The chemical problem at this site is to cover a sheet of largely nonpolar side chains while accommodating the charged and polar groups around its rim. Burying hydrocarbon is generally favorable, whereas a polar group stripped of its water needs a new partner. The target is a bacterial DUF1203 domain-containing protein, and the binder is a helical minibinder of 90 residues.

Target sequence: MSGFVIRGLDPAPFRGLYGQSDVALAEQGVVRMRVDAAPGFPCRVTLEDVAPGADVLLLNFEHLPVATPYRSRHAIFVREGADAPAVFEDVVPDVLARRLLSLRAFDAAGMMTDADVIDGTDLAPLIARMFADPAVAYLHAHNAKRGCFAARVDRR

Starting binder sequence: GHAARIAALNELAAELSARLPSVPDEELNPLFDAINDYWEREEPRMSDEAQEIFSSMLWKIRGEMRRRGVRPDLEAFARFMARVARRLRR

Here is the predicted structure of the unmutated complex.
């Protein structure tokens, strides 16, 4: 029986940013924004759309820090104060389910071995298909339209 | 066409990356501003692919400023970040 876990990012790299002034954040390439509507501000730590009235940090994050041609960074939102990564076992979170996704498979060295575009409501069967290949170590989900990193997927 | 424009932009981005370590400190903000202003003016006519290349170039310049301790023009950075945020929300 195959299973999967969809994880939010470890908040440790972001904790030092919480509570800093707008000027100090900007000097580090980070902008605080007040959320004015939901959906629209998905947090990559909690894997939830952030509620209106809360703050998010916008920053550039290296989501694939590997020594291969696929090394990559993208802008992400993190809810200010997010303190633990989300964990969704055999469940696709709503922030992924409602979007068209690019699902990318990587081997242990960080080389891309497979990729496909899928409606987020159909993500689970595609995860199972990609994990059927023993060479695949983990998957990354990206929003298909603008390419932003959304989540890491591991075998359970 | 589109493919030729993207290829030209990728070549420009590669040239920027190669030359960026040599750009004098006092020229980093003007360089950022020029690319940022161009993207802002041309945004309504740019494909998503072109906009990602411009975003990547601006992030590289910002990263070089940070590495060297060069203070960014905060107004220009705020306009850039507002555009990035708008794109991420969709």

Every structure and binding outcome here comes from computation rather than experiment.

At the start, binder helix 4 lies across the target's strand residues Val31, Met33, Leu58 and Phe77. Helix 3 runs from target Arg146, past His74 and Asn60, to a short target helix bearing Ala26, Glu27 and Gln28. Note that each chain has its own Phe77. Replacements are always in the binder, and each mutant is built on and compared with the best design so far, which we call the template.

## Mutant 1: E52G

With E52G, affinity for the target is predicted to fall sharply. Binder Glu52, in helix 3, hydrogen-bonds to target His74. Glycine has no side chain to make that bond, and its flexibility tends to weaken helices. Either effect could contribute, but the mutant cannot be placed reliably on the target, so its contacts are unknown. The template keeps Glu52.

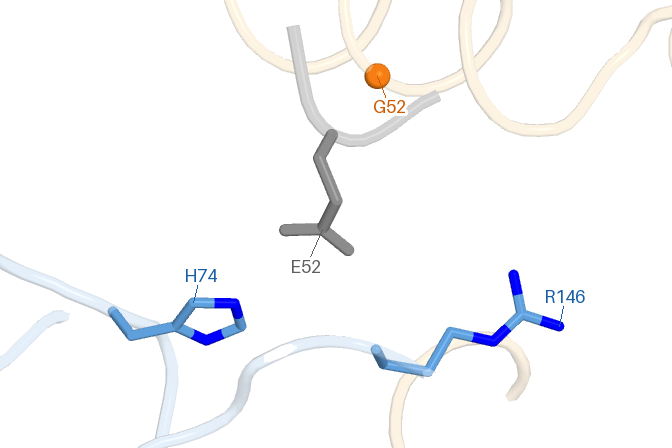
E52G beside target His74 and Arg146, with the old side chain in gray, the new residue in orange and target residues in blue. Each close-up shows one of several predicted models, with close polar atoms joined by dashes; the text counts only contacts that most of the models share.

## Mutant 2: W59F

When W59F is modeled, the complex is stabilized. Binder Trp59, in helix 3, rests against target Asn60. Phenylalanine keeps that contact and adds target Ala75, while binder Arg87 gains a backbone hydrogen bond to target Arg146. The smaller ring may settle more comfortably against the sheet than the broad indole. This mutant becomes the template.

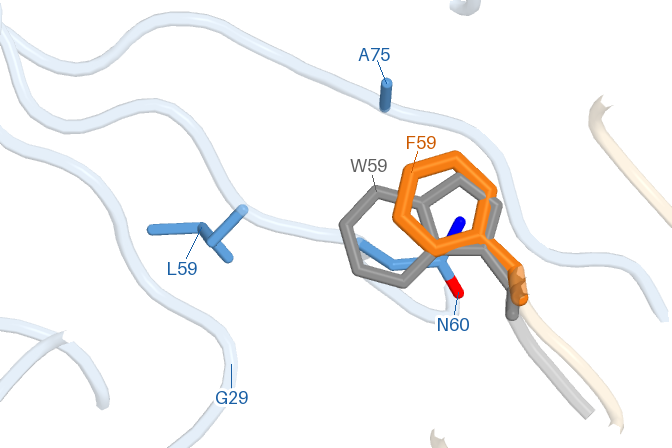
W59F with target Gly29, Leu59, Asn60 and Ala75.

## Mutant 3: R62Q

The replacement is R62Q, and the predicted verdict is stronger binding. Binder Arg62, in helix 3, hydrogen-bonds to the backbone of target Ala26 and Glu27; glutamine instead lies against target Gly29. Elsewhere, packing on target Ala26 shifts from binder Leu74 toward binder Phe77, and binder Arg90 gains a backbone hydrogen bond to target Arg99.

Why might giving up hydrogen bonds help? Arginine is costly to immobilize and desolvate, so a shorter, neutral side chain may be the better bargain. R62Q joins W59F in the template.

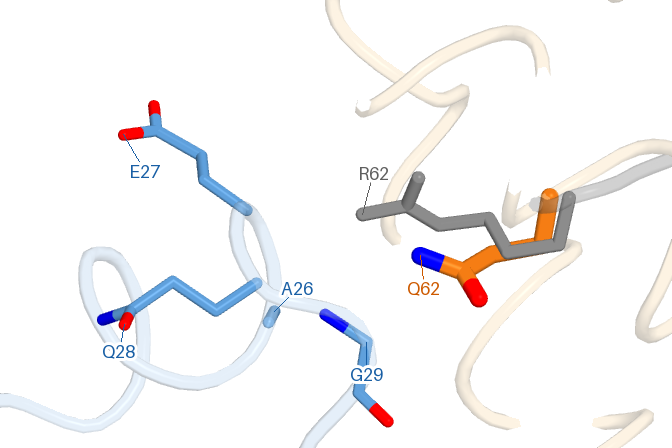
R62Q next to target Ala26, Glu27, Gln28 and Gly29.

## Mutant 4: S17E

With S17E, affinity is expected to stay about the same. Position 17 lies in binder helix 1, where neither serine nor glutamate makes lasting contact with the target. Some distant contacts with target Arg146 and Arg99 disappear, which suggests that these particular contacts matter little. The template retains Ser17.

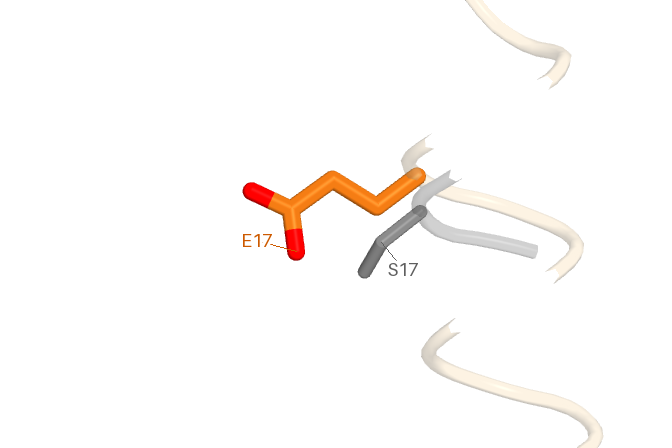
S17E, with no target residue near enough to be drawn.

## Mutant 5: R89V

Modeling R89V gives a less stable complex. Binder Arg89, in helix 4, does two jobs: it forms a salt bridge with target Asp36 and lies along target Gly40, Phe41 and Phe77. Valine preserves the packing but cannot pair with the carboxylate. The lost salt bridge is the likely cost, and Arg89 stays.

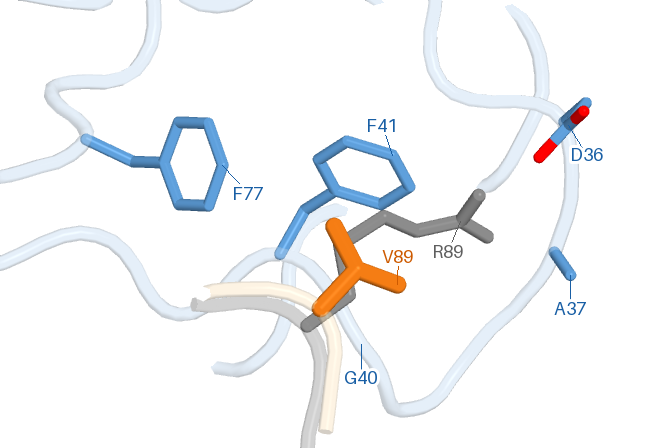
R89V among target Asp36, Gly40, Phe41 and Phe77.

## Mutant 6: M81F

For M81F, the computed verdict is much weaker binding. Binder Met81, in helix 4, sits on target Val31 and Leu58. Phenylalanine touches both and also reaches target Gly29 and Val30, so a wider footprint need not mean a better fit. The contacts alone do not explain the loss, though a rigid ring may fit poorly where flexible methionine can adapt. The template is unchanged.

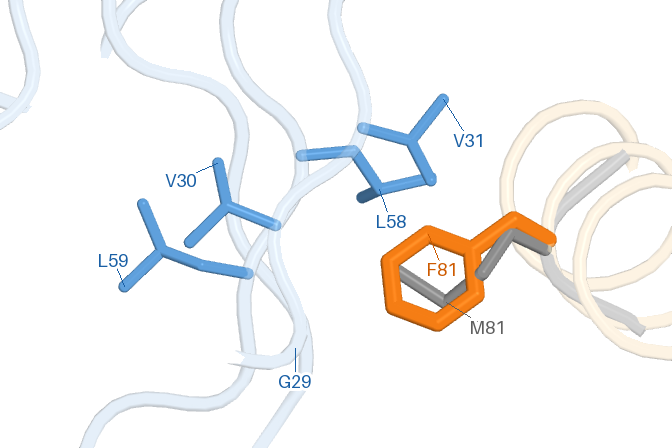
M81F with target Gly29, Val30, Val31 and Leu58.

## Mutant 7: M81R

Given M81R, predicted affinity drops steeply. No dependable bound arrangement emerges, so we can reason only from the template. There, arginine would bring a charge onto target Val31 and Leu58, whose hydrocarbon side chains cannot compensate for its lost water. Together with M81F, this suggests that both shape and polarity matter here. The binder keeps Met81.

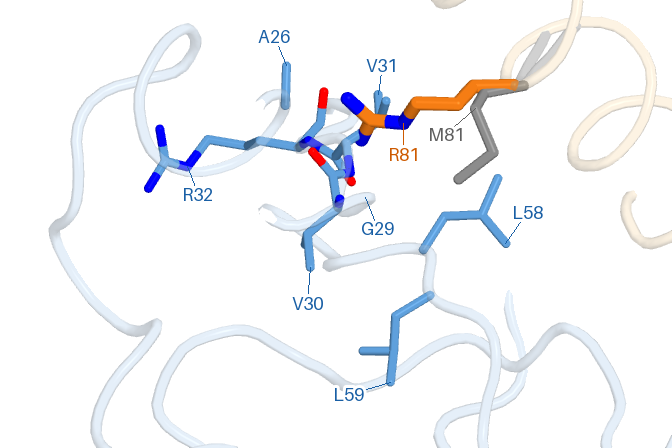
M81R laid onto the template's pose, near target Gly29, Val31 and Leu58.

## Mutant 8: M65L, P72V and M81G

When M65L, P72V and M81G are modeled together, the complex is greatly destabilized. Binder position 65, in helix 3, has no persistent target contact before or after. In the following loop, Pro72 only grazes target Ala26, whereas valine leans on target Glu27. Glycine at binder position 81 all but loses target Val31 and Leu58.

Uncovering that nonpolar patch is the most plausible cause, given the preceding mutants, although the three effects cannot be separated. None of the replacements enters the template here.

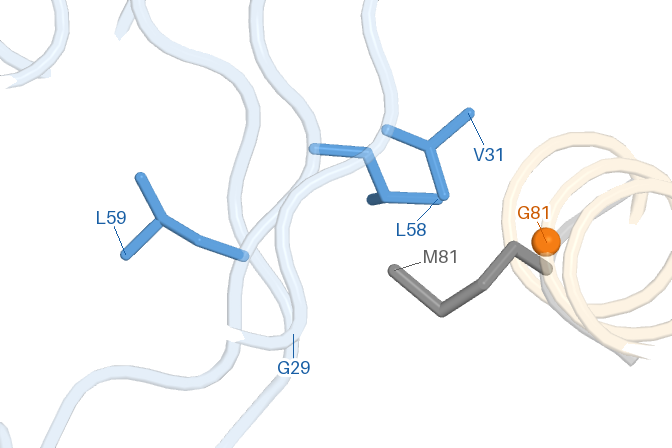
M81G opposite target Gly29, Val31, Leu58 and Leu59.

## Mutant 9: A85F

The replacement A85F is predicted to be strongly destabilizing for binding. Binder Ala85, in helix 4, nestles against target Met33 and Phe77. Phenylalanine retains both and adds target Phe41, but among other losses, binder Arg89 no longer rests on target Phe77. The ring probably crowds a place where the helix approaches the sheet closely. Ala85 remains.

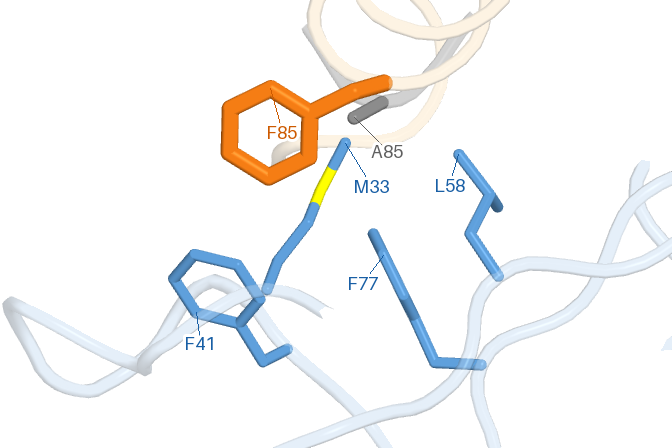
A85F with target Met33, Phe41, Leu58 and Phe77.

## Mutant 10: F77S, R87I and R90V

With F77S, R87I and R90V, affinity is expected to decrease. Binder Phe77, in helix 4, covers target Ala26, Gly29 and Val31; serine holds none of them, although binder Leu74 picks up contacts nearby. The other two replacements remove positive charges near target Arg146. Binder Ile87 still touches that residue but loses the backbone hydrogen bond to it, while Val90 keeps its backbone bond to target Arg99 and adds packing there.

Losing the aromatic ring may outweigh any relief of charge repulsion, but no replacement is isolated. The template stands.

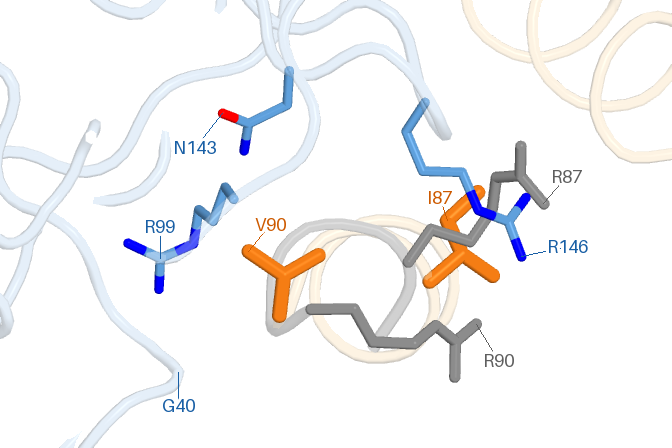
R90V and R87I near target Gly40, Arg99, Asn143 and Arg146.

## Mutant 11: D48W, M81I and R87H

Modeled with D48W, M81I and R87H, the complex is far less stable, and its geometry is too uncertain to assign contacts. In the template, binder Asp48 in helix 3 forms a salt bridge with target Arg146, which tryptophan cannot reproduce. Isoleucine brings a branched side chain to the sensitive binder position 81, and R87H alters another neighbor of target Arg146. Any of these could be responsible, and none is kept.

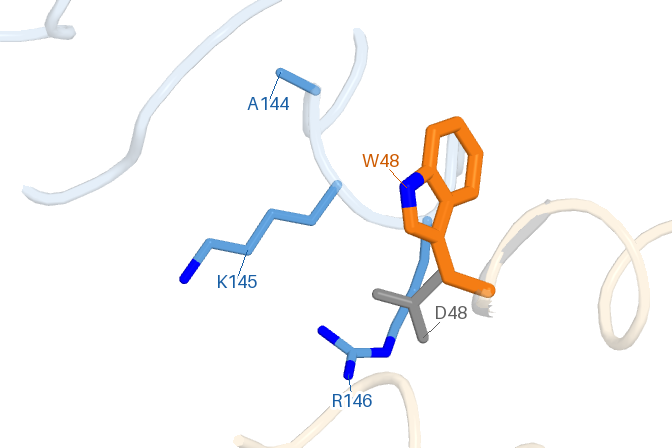
D48W laid onto the template's pose, beside target Ala144, Lys145 and Arg146.

## Mutant 12: W39Y, F59W and F77H

For W39Y, F59W and F77H together, the verdict is a large predicted loss of binding. Binder position 39, in helix 2, makes no sustained target contact with either ring. F59W undoes an earlier gain and gives up target Ala75. Histidine at binder position 77 keeps target Ala26 and Gly29 but loses Val31. Reduced nonpolar packing at both sites is a reasonable explanation, though W39Y could also disturb the binder's fold. The template does not change.

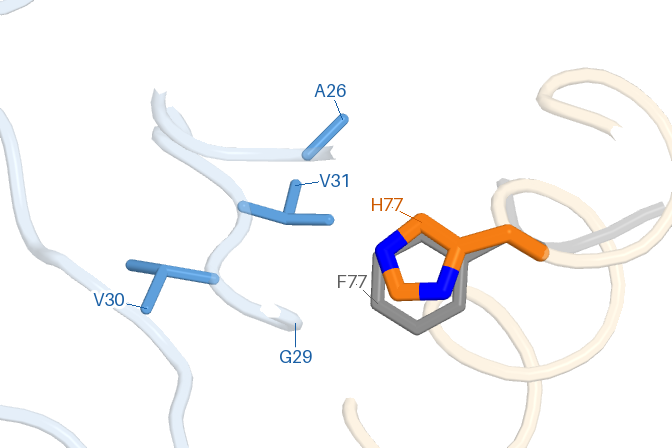
F77H facing target Ala26, Gly29, Val30 and Val31.

## Mutant 13: V84A

Following V84A, computed affinity falls a long way. Binder Val84, in helix 4, presses on target Leu58, which alanine scarcely reaches; binder Arg90 also loses its backbone bond to target Arg99. Alanine generally favors helices more than valine does, so the missing nonpolar contact is a likelier cause than a weakened helix. Val84 is retained.

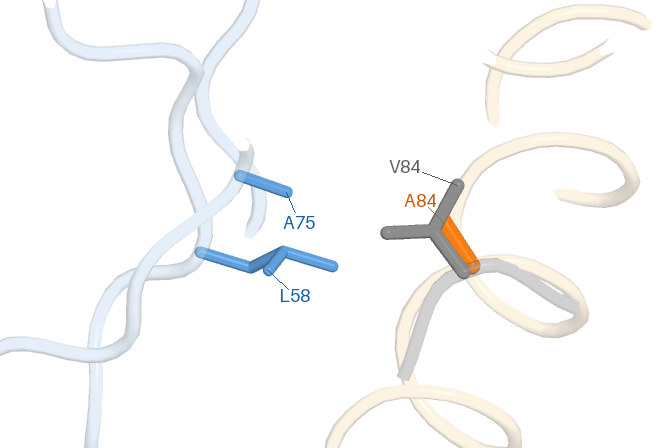
V84A with target Leu58 and Ala75.

## Mutant 14: S56Q, M65L and R66S

When S56Q, M65L and R66S are modeled in helix 3, the complex becomes more stable. Binder Ser56 has no regular partner on the target, but the longer glutamine hydrogen-bonds to target Asn60 and lies against Arg73. R66S trades packing on target Gln28 for a hydrogen bond to the backbone of target Glu27. Binder Leu65, like the methionine, makes no lasting target contact.

Elsewhere, packing grows at target Val30, His74 and Ile76, while some contacts with target Arg146 are lost. The new hydrogen bonds plausibly help, but the credit belongs to the set, and all three replacements enter the template.

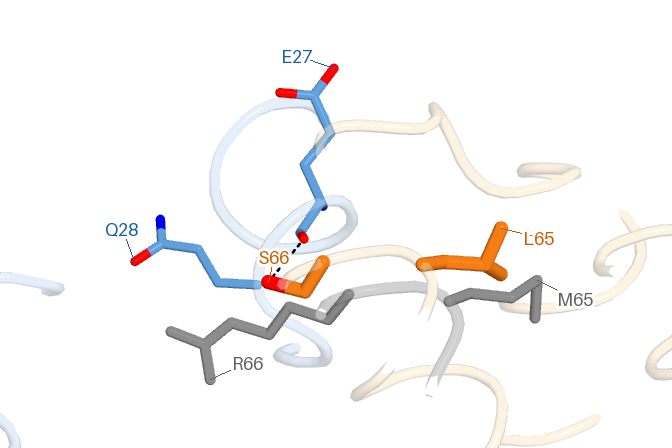
R66S and M65L, shown with target Glu27 and Gln28.

## Mutant 15: F77H

The replacement is F77H, now alone, and the predicted verdict is weaker binding. In this template, binder Phe77 covers target Ala26, Gly29 and Val30. Histidine loses the valine, and binder Gln56 slips away from target Arg73. A smaller, more polar ring seems to cover this patch less well, consistent with mutants 10 and 12. The binder keeps Phe77.

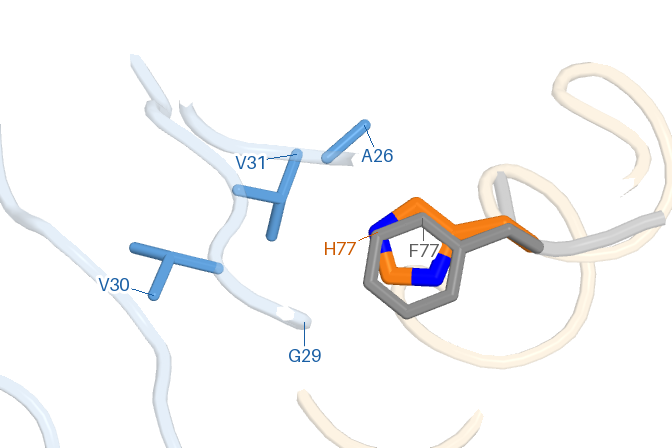
F77H beside target Ala26, Gly29, Val30 and Val31.

## The resulting design

The best design overall is mutant 14, which carries S56Q, W59F, R62Q, M65L and R66S. It is predicted to bind far better than the starting design, and its interface is modeled with confidence.

Final binder sequence: GHAARIAALNELAAELSARLPSVPDEELNPLFDAINDYWEREEPRMSDEAQEIFSQMLFKIQGELSRRGVRPDLEAFARFMARVARRLRR

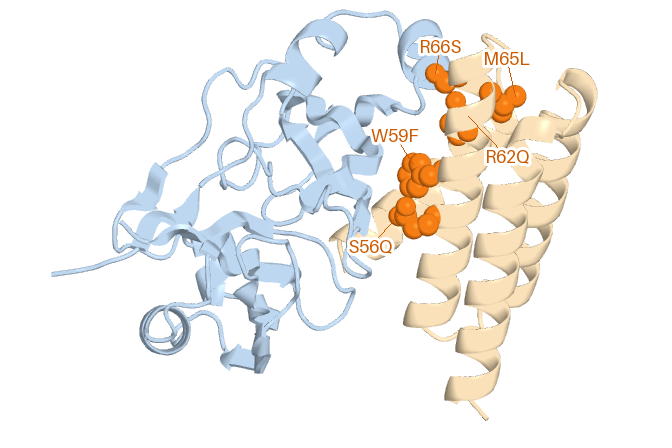
The whole final complex, with the target in pale blue, the binder in pale orange and side chains that differ from the start as orange spheres.

## What the target wants

The predictions favor closely fitted nonpolar side chains along binder helix 4: phenylalanine at 77, flexible methionine at 81, valine at 84 and small alanine at 85. Binder Leu88 extends this face over target Ala75, Ile76, Phe77 and Cys148, although no mutant tests it.

Along helix 3, they favor phenylalanine over tryptophan at 59, glutamine over arginine at 62 and, as a group, Gln56, Leu65 and Ser66. At the rim, the favored design pairs binder Glu52 with target His74 and binder Arg89 with target Asp36. It also keeps salt bridges from binder Asp48 to target Arg146 and from binder Arg71 to target Glu27, whose individual worth is untested.

For predicted affinity, avoid glycine at binder position 52, a polar residue at 77, an aromatic ring or positive charge at 81, a smaller side chain at 84, a bulky one at 85, and loss of the charge at 89.